# Substitutions in an antibody Fv against a cytoplasmic protein

Target, a cytoplasmic protein: MKKVALFVFNGDPVCFIHVLLNGLDLQAKGMAGRIIVEGAATALLPKLADQGNPLHKLWEKAKSQGIVDGVCKGCAHKMGTADEAVKQGLSLLDDMSGHPSMSAYMEAGFEVISF

Starting Fv, numbered sequentially along each chain: VH: EVQLVESGGGLVQPGGSLRLSCAASGFNLKDYSMNWVRQAPGKGLEWVSWIWWDESLPYYADSVKGRFTISRDNAKNSLSLQMNSLRDEDTAVYYCARNPTKYSPRDIGVWGQGTTVTVSS VL: DIQMTQSPSSVSASVGDRVTITCRASQGILKNVAWYQQKPGKAPKFLIYAASKLASGVPSRFSGSGSGTDFTLTISSLQPEDFATYYCLQNFLFPWTFGGGTKVEIK

Here is the predicted structure of the unmutated complex.
Amino acid sequence: MKKVALFVFNGDPVCFIHVLLNGLDLQAKGMAGRIIVEGAATALLPKLADQGNPLHKLWEKAKSQGIVDGVCKGCAHKMGTADEAVKQGLSLLDDMSGHPSMSAYMEAGFEVISF
Amino acid sequence: EVQLVESGGGLVQPGGSLRLSCAASGFNLKDYSMNWVRQAPGKGLEWVSWIWWDESLPYYADSVKGRFTISRDNAKNSLSLQMNSLRDEDTAVYYCARNPTKYSPRDIGVWGQGTTVTVSS
Amino acid sequence: DIQMTQSPSSVSASVGDRVTITCRASQGILKNVAWYQQKPGKAPKFLIYAASKLASGVPSRFSGSGSGTDFTLTISSLQPEDFATYYCLQNFLFPWTFGGGTKVEIK
């Protein structure tokens, strides 16, 4: 079974929609897609919670399918969105000096793709 | 009130088959992920199977793969576990379980009370 | 498969004691750990998810911590109703796997 970990650093919503679409498509095709929100993308969290945001429904769907593994703790603190991540029920990932480790996914057989 | 009620357990010989059922009430089964978890007498918990709400993504423990089939009937609001080629080590209490909220499909939150399967000569 | 090694296998404790239970994953699983309480003859009860988040209705004396491979469940002041067996579960990768359990007994 193919396993893909999608690390999204880019804060541009146009980039972020493709991460959501590919994560959901991997799941729909019987593969494992996992989304890890990193870098400037952690600033999107309050905007994604807004029902008026065009990405809101896709974001809620990804969360409900359990494919959002979490948010970088260090990056979310820098962007001022760590509390928002917790409010949304997301894990703050910090296993590599306050940041999520790509190597944990590689050891589990995931291909790691950064956006 | 969210409830899960397992049935279909019993005594069966090695090599035999059983079909367990789990009746769900207080929620729509189609909106949640579902699990079977078992516990052999005097032993710990063992995850058995998980199914996504659209039935396209079932997963199994290695010990049951190829012998057990999880399925759901959304019209009857019920989950099933078809168990074939049963072995002595399949003797356990079998729990049906649901994720706690729609946003936590990989968690096991709401449990039934279990049904007992005994596999012996 | 990811193995979850739980320790100790049992602990004797008195009401009011601080009890700590550990779970070690055979590989990094980030925060993908849940904790369950089970009393004899009963179904398990959901306590903790995502390593540290309390399930609905769980008393605040329960807490979870850890990331990566090492995880703990702590009961800050043991109550009579807390004598039970506790299990960790990894839900990072299929097949999901439980730890072997820790029985908390009255001293």

Every structure and outcome here is a computed view of the interface, and none is a laboratory measurement.

1. H:Tyr103→Thr, in heavy-chain CDR-H3, leaves predicted binding about level with the parent, meaning the best design so far. Tyrosine hydrogen-bonds to Glu60 and packs against Glu60, Lys63 and Ser64 (target residues carry no prefix), whereas threonine only grazes the last two. The ring's contacts appear dispensable, and the starting design remains the parent.

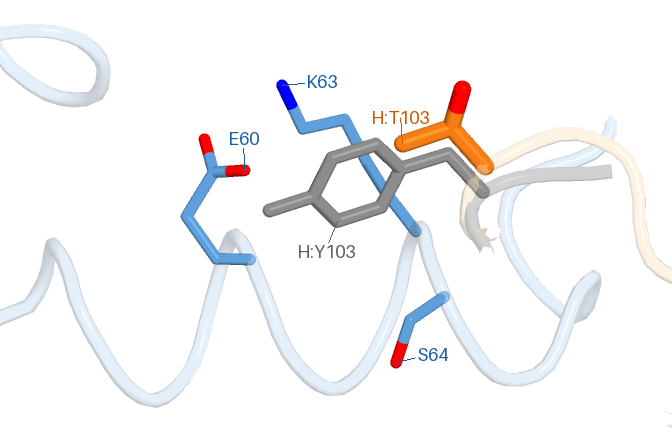
H:Tyr103→Thr, with the old side chain gray, the new one orange, and target Glu60, Lys63 and Ser64 blue. Throughout, dashed lines are the polar contacts of just the one model drawn; the text follows the consensus of the predictions, so the two can differ.

2. H:Tyr59→Val, in CDR-H2, is expected to neither help nor hurt. The shorter valine gives up tyrosine's packing against Met1, while H:Leu57 picks up target Gln27 and Ala28. Either the lost contact matters little or the new ones offset it.

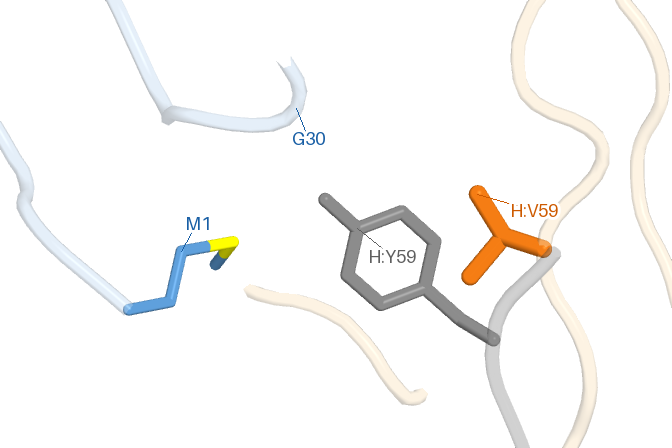
H:Tyr59→Val with target Met1 and Gly30.

3. H:Pro105→Ile/L:Gln27→Ile, in CDR-H3 and light-chain CDR-L1, is predicted to impair binding severely. The parent's proline rests against Ser64, Gln65 and Gly66, while its glutamine only brushes Glu107 and Ala108. The variant cannot be placed reliably on the target. Proline's closer involvement makes its loss the likelier cause, though this pair cannot establish that.

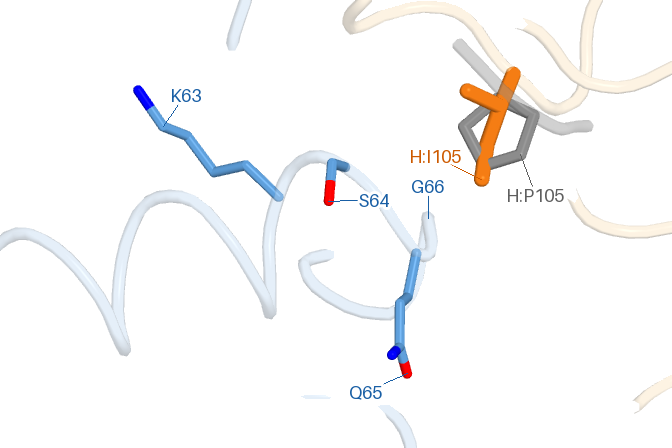
H:Pro105→Ile with target Lys63, Ser64, Gln65 and Gly66.

4. H:Tyr59→Phe/L:Lys53→Thr, in CDR-H2 and CDR-L2, is comparable to the parent by the score. Phenylalanine keeps the packing against Met1 without a hydroxyl. Threonine loses lysine's hydrogen bond to the Leu90 backbone, suggesting that this bond is not essential.

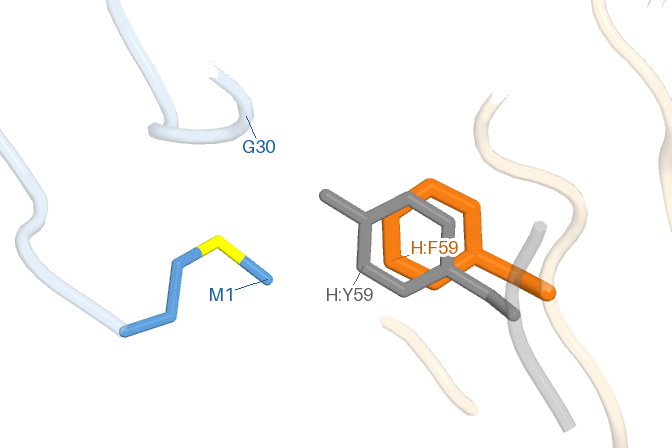
H:Tyr59→Phe with target Met1 and Gly30.

5. With L:Gly28→Ala, in CDR-L1, predicted binding hardly changes. Glycine lightly touches Ala104, and alanine skims both Ala104 and Glu107. The added methyl group probably buries too little surface to matter.

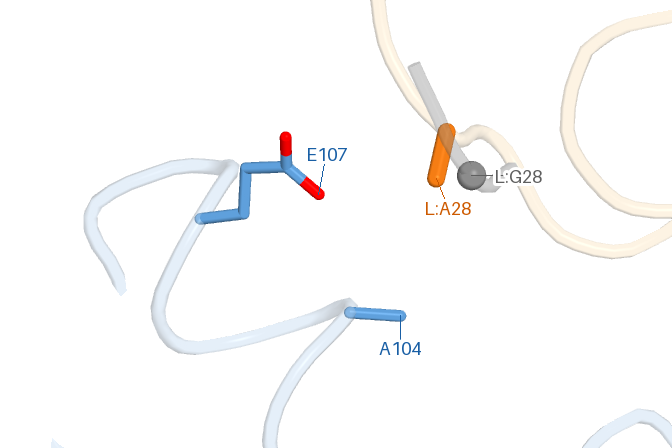
L:Gly28→Ala with target Ala104 and Glu107.

6. H:Tyr103→Lys is expected to make little difference. Tyrosine's contacts with Glu60, Lys63 and Ser64 give way to a hydrogen bond with the Lys87 backbone. Meanwhile H:Trp53 gains packing against Ser64, and H:Leu57 leaves Gly30. With aromatic, small polar and charged side chains faring alike, this position looks permissive.

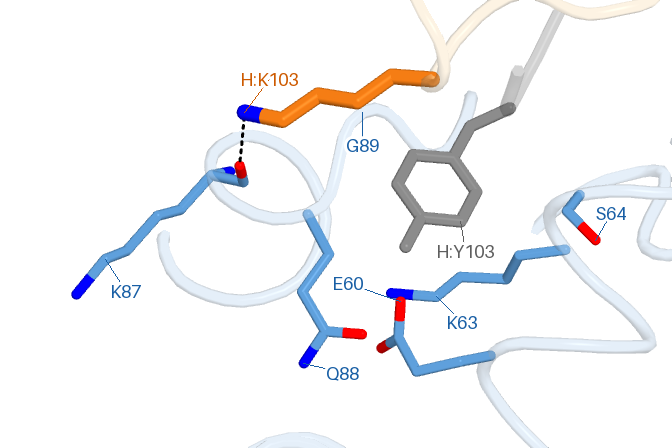
H:Tyr103→Lys with target Glu60, Lys63, Ser64, Lys87, Gln88 and Gly89.

7. H:Tyr59→Phe, now alone, roughly ties the parent by the score. This time the ring leaves Met1 and just grazes target Gln27. H:Leu57 loses Gly30, while L:Phe92 gains Phe110 and L:Leu93 gains Lys3. As with valine, the Met1 contact seems optional.

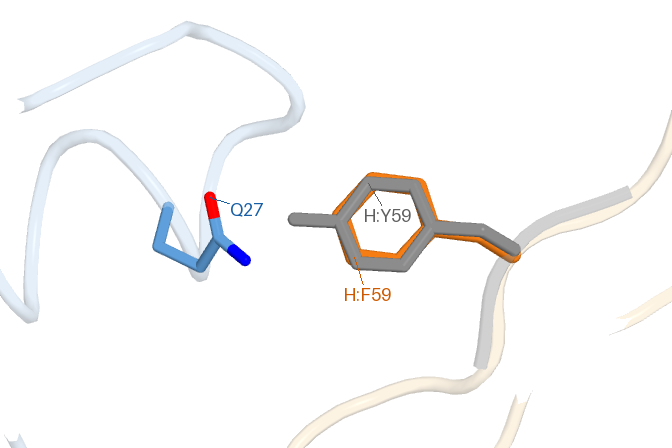
H:Tyr59→Phe with target Gln27, the old binder overlaid on the new pose.

8. H:Pro105→Leu is expected to hurt badly. Proline fits against Ser64, Gln65 and Gly66, where a target helix runs into a loop, but leucine yields no dependable binding geometry. Here the damage belongs to one substitution. Proline's ring restricts the backbone, so a larger, more flexible replacement may loosen CDR-H3, crowd the target, or both.

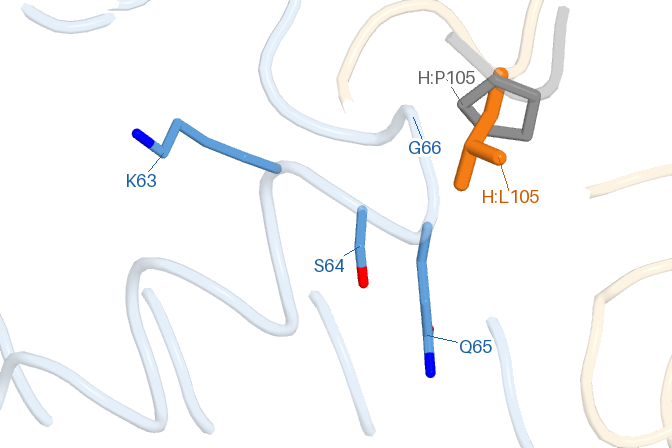
H:Pro105→Leu with target Lys63, Ser64, Gln65 and Gly66.

9. L:Phe92→Arg, in CDR-L3, is far inferior by the score. Phenylalanine packs against Tyr105, and its backbone hydrogen-bonds to Arg34. The variant's placement is too uncertain to show new contacts, but a positive charge near Arg34 could plausibly be repelled.

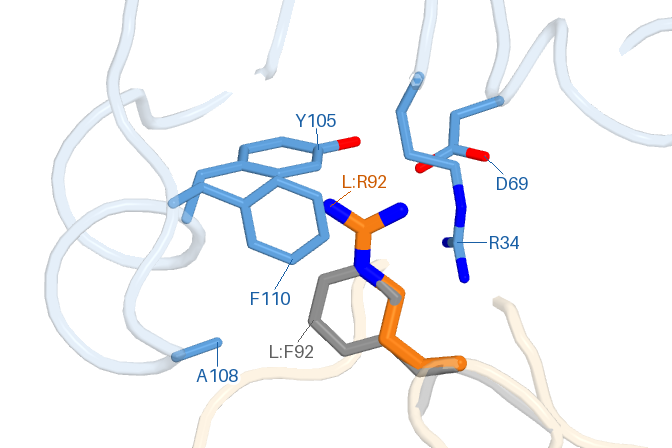
L:Phe92→Arg overlaid on the parent's pose, with target Arg34, Asp69, Tyr105, Ala108 and Phe110.

10. H:Tyr59→Ile/H:Pro105→Tyr is predicted to impair binding greatly. The parent's packing against Met1 and Ser64 through Gly66 gives way to a poorly defined complex. Since H:Tyr59 tolerates other replacements, suspicion falls on the bulky ring replacing proline.

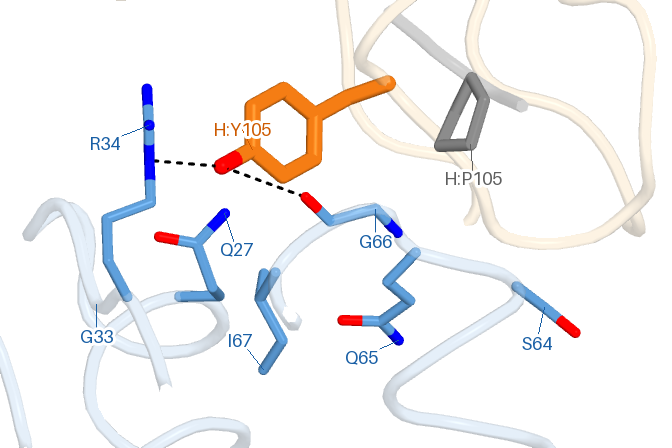
H:Pro105→Tyr with target Gln27, Gly33, Arg34, Ser64, Gln65, Gly66 and Ile67.

11. L:Phe92→Leu is inferior to the parent by the score. Leucine packs against Phe110 instead of Tyr105, and the backbone hydrogen bond to Arg34 disappears. New contacts from L:Lys53 to Ser91 and L:Leu93 to Lys3 apparently do not compensate. Notice that changing a side chain can cost a bond made by the backbone.

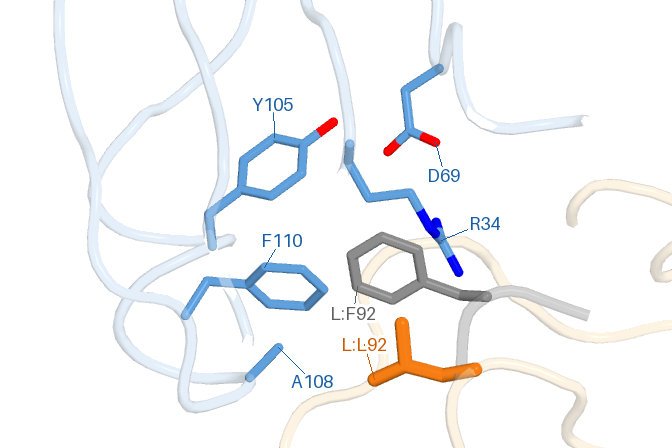
L:Phe92→Leu with target Arg34, Asp69, Tyr105, Ala108 and Phe110.

12. H:Tyr103→Phe/H:Arg106→Tyr, both in CDR-H3, is expected to hurt a great deal. No trustworthy arrangement of the complex emerges. The parent's arginine, despite lying near the positive Arg34, forms a salt bridge with Asp69 and a hydrogen bond to the Gly66 backbone. Neutral tyrosine cannot replace that charge pair, which is the likelier problem because H:Tyr103 can give up its Glu60 bond in other variants.

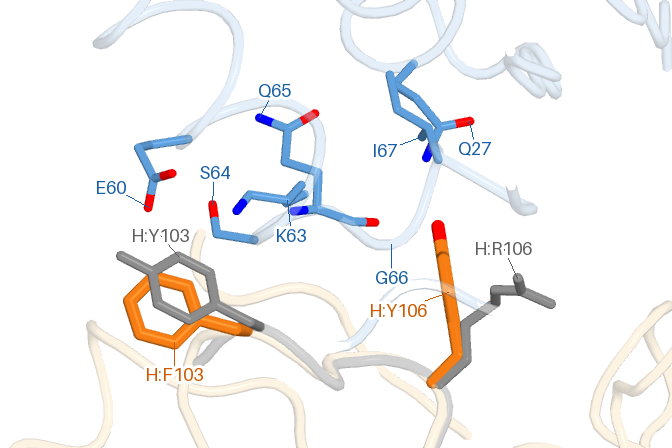
H:Tyr103→Phe/H:Arg106→Tyr overlaid on the parent's pose, with target Gln27, Glu60, Lys63, Ser64, Gln65, Gly66 and Ile67.

13. H:Lys102→Tyr/L:Phe92→Ile, in CDR-H3 and CDR-L3, comes out much inferior by the score. The parent's lysine only brushes Ser64, whereas its phenylalanine engages Arg34 and Tyr105. Isoleucine branches close to the backbone and might disturb the Arg34 bond, but the variant's position on the target is unresolved, and either substitution could be responsible.

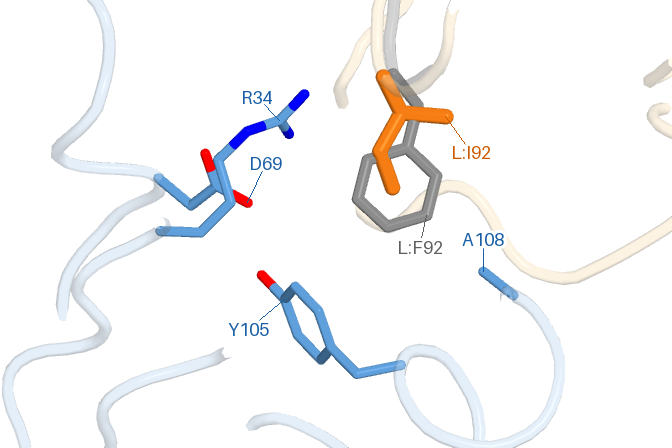
L:Phe92→Ile overlaid on the parent's pose, with target Arg34, Asp69, Tyr105 and Ala108.

14. L:Leu93→Ile, in CDR-L3, is predicted to improve binding greatly, and the variant replaces the starting design as parent. Both isomers pack against Ala108 and Phe110. Elsewhere, H:Arg106 gains packing against Arg34 and L:Phe92 against Ala104, while H:Tyr103 loses its packing against Glu60. The different branching may seat the loop better, although these modest contact changes do not explain so large a gain.

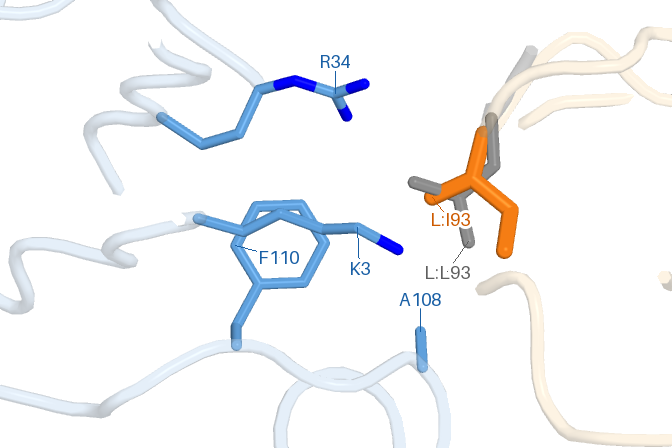
L:Leu93→Ile with target Lys3, Arg34, Ala108 and Phe110.

15. H:Trp53→Leu/L:Phe92→Asn, in CDR-H2 and CDR-L3, is expected to help, and both substitutions join the parent. Leucine keeps tryptophan's contact with Ser64 but drops Gln65. Asparagine gives up packing against Ala104, Tyr105 and Ala108, yet retains the backbone hydrogen bond to Arg34 and adds one through its side chain. The binder also shifts: H:Trp52 now packs against Lys61 and hydrogen-bonds to Ser64's backbone and side chain, while H:Leu57 loses Gly30, H:Tyr59 loses Met1 and H:Pro105 loses Gln65. The new polar contacts may outweigh the lost packing, but neither substitution can be credited alone.

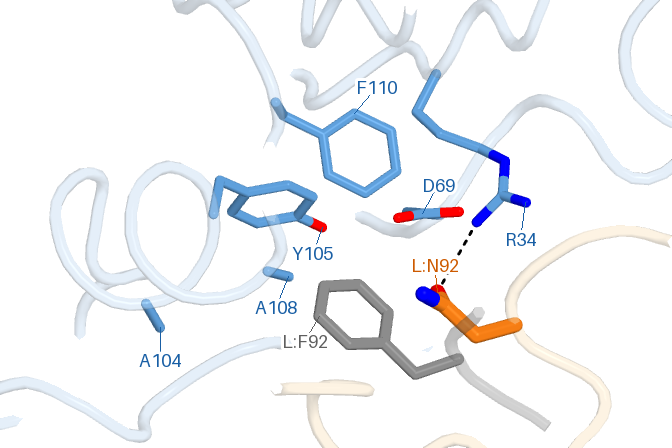
L:Phe92→Asn with target Arg34, Asp69, Ala104, Tyr105, Ala108 and Phe110.

16. H:Leu53→Asn/L:Asn32→Tyr, in CDR-H2 and CDR-L1, is predicted to impair binding, so the parent stands. Where L:Asn32 merely grazes Arg34, tyrosine packs against Asp69 and hydrogen-bonds to it, and H:Leu57 gains Ala28. However, H:Asn53 scarcely reaches Ser64, and H:Trp52 loses its Lys61 packing and Ser64 hydrogen bonds. The losses along this target helix seem to outweigh the gains.

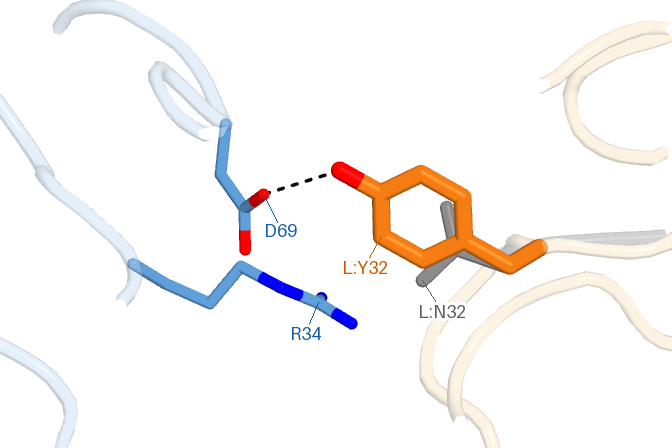
L:Asn32→Tyr with target Arg34 and Asp69.

The best design overall is variant 15, which carries H:Trp53→Leu/L:Phe92→Asn/L:Leu93→Ile. It is far superior to the start by the score, and its interface is predicted with confidence.

Final Fv: VH: EVQLVESGGGLVQPGGSLRLSCAASGFNLKDYSMNWVRQAPGKGLEWVSWIWLDESLPYYADSVKGRFTISRDNAKNSLSLQMNSLRDEDTAVYYCARNPTKYSPRDIGVWGQGTTVTVSS VL: DIQMTQSPSSVSASVGDRVTITCRASQGILKNVAWYQQKPGKAPKFLIYAASKLASGVPSRFSGSGSGTDFTLTISSLQPEDFATYYCLQNNIFPWTFGGGTKVEIK

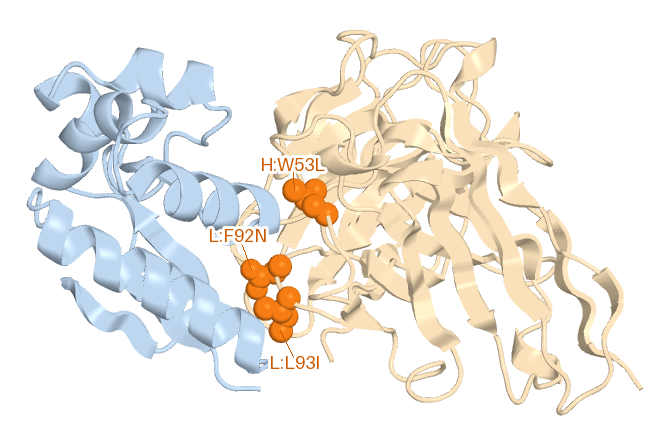
The final complex, with the target pale blue, the binder pale orange, and side chains that differ from the start as orange spheres.

Against this target, the predictions favor a binder that holds the helix end around Ser64 while engaging Arg34 and Asp69. In the heavy chain, that means a compact, rigid H:Pro105 against Ser64 and Gly66, and a positive H:Arg106 paired with Asp69. The aromatic H:Trp52 packs against Lys61 and Gln65 and hydrogen-bonds to Ser64, with the nonpolar H:Leu53 alongside. In the light chain, the branched, hydrophobic L:Ile93, which ends up against Lys3, gives the clearest single gain. Its neighbor appears to need a residue that preserves the backbone bond to Arg34, as L:Phe92 does and as the neutral, polar L:Asn92 does in the final combination. L:Leu30 supplies nonpolar packing against Ala104, Tyr105 and Ala108.

The predictions argue against larger side chains in place of H:Pro105, against arginine or leucine in place of L:Phe92, and, from paired substitutions only, against isoleucine there or the loss of H:Arg106. They also discourage trading the H:Trp52 contacts for new ones elsewhere. H:Tyr59 and H:Tyr103 accept varied side chains, though none tried brings a predicted gain.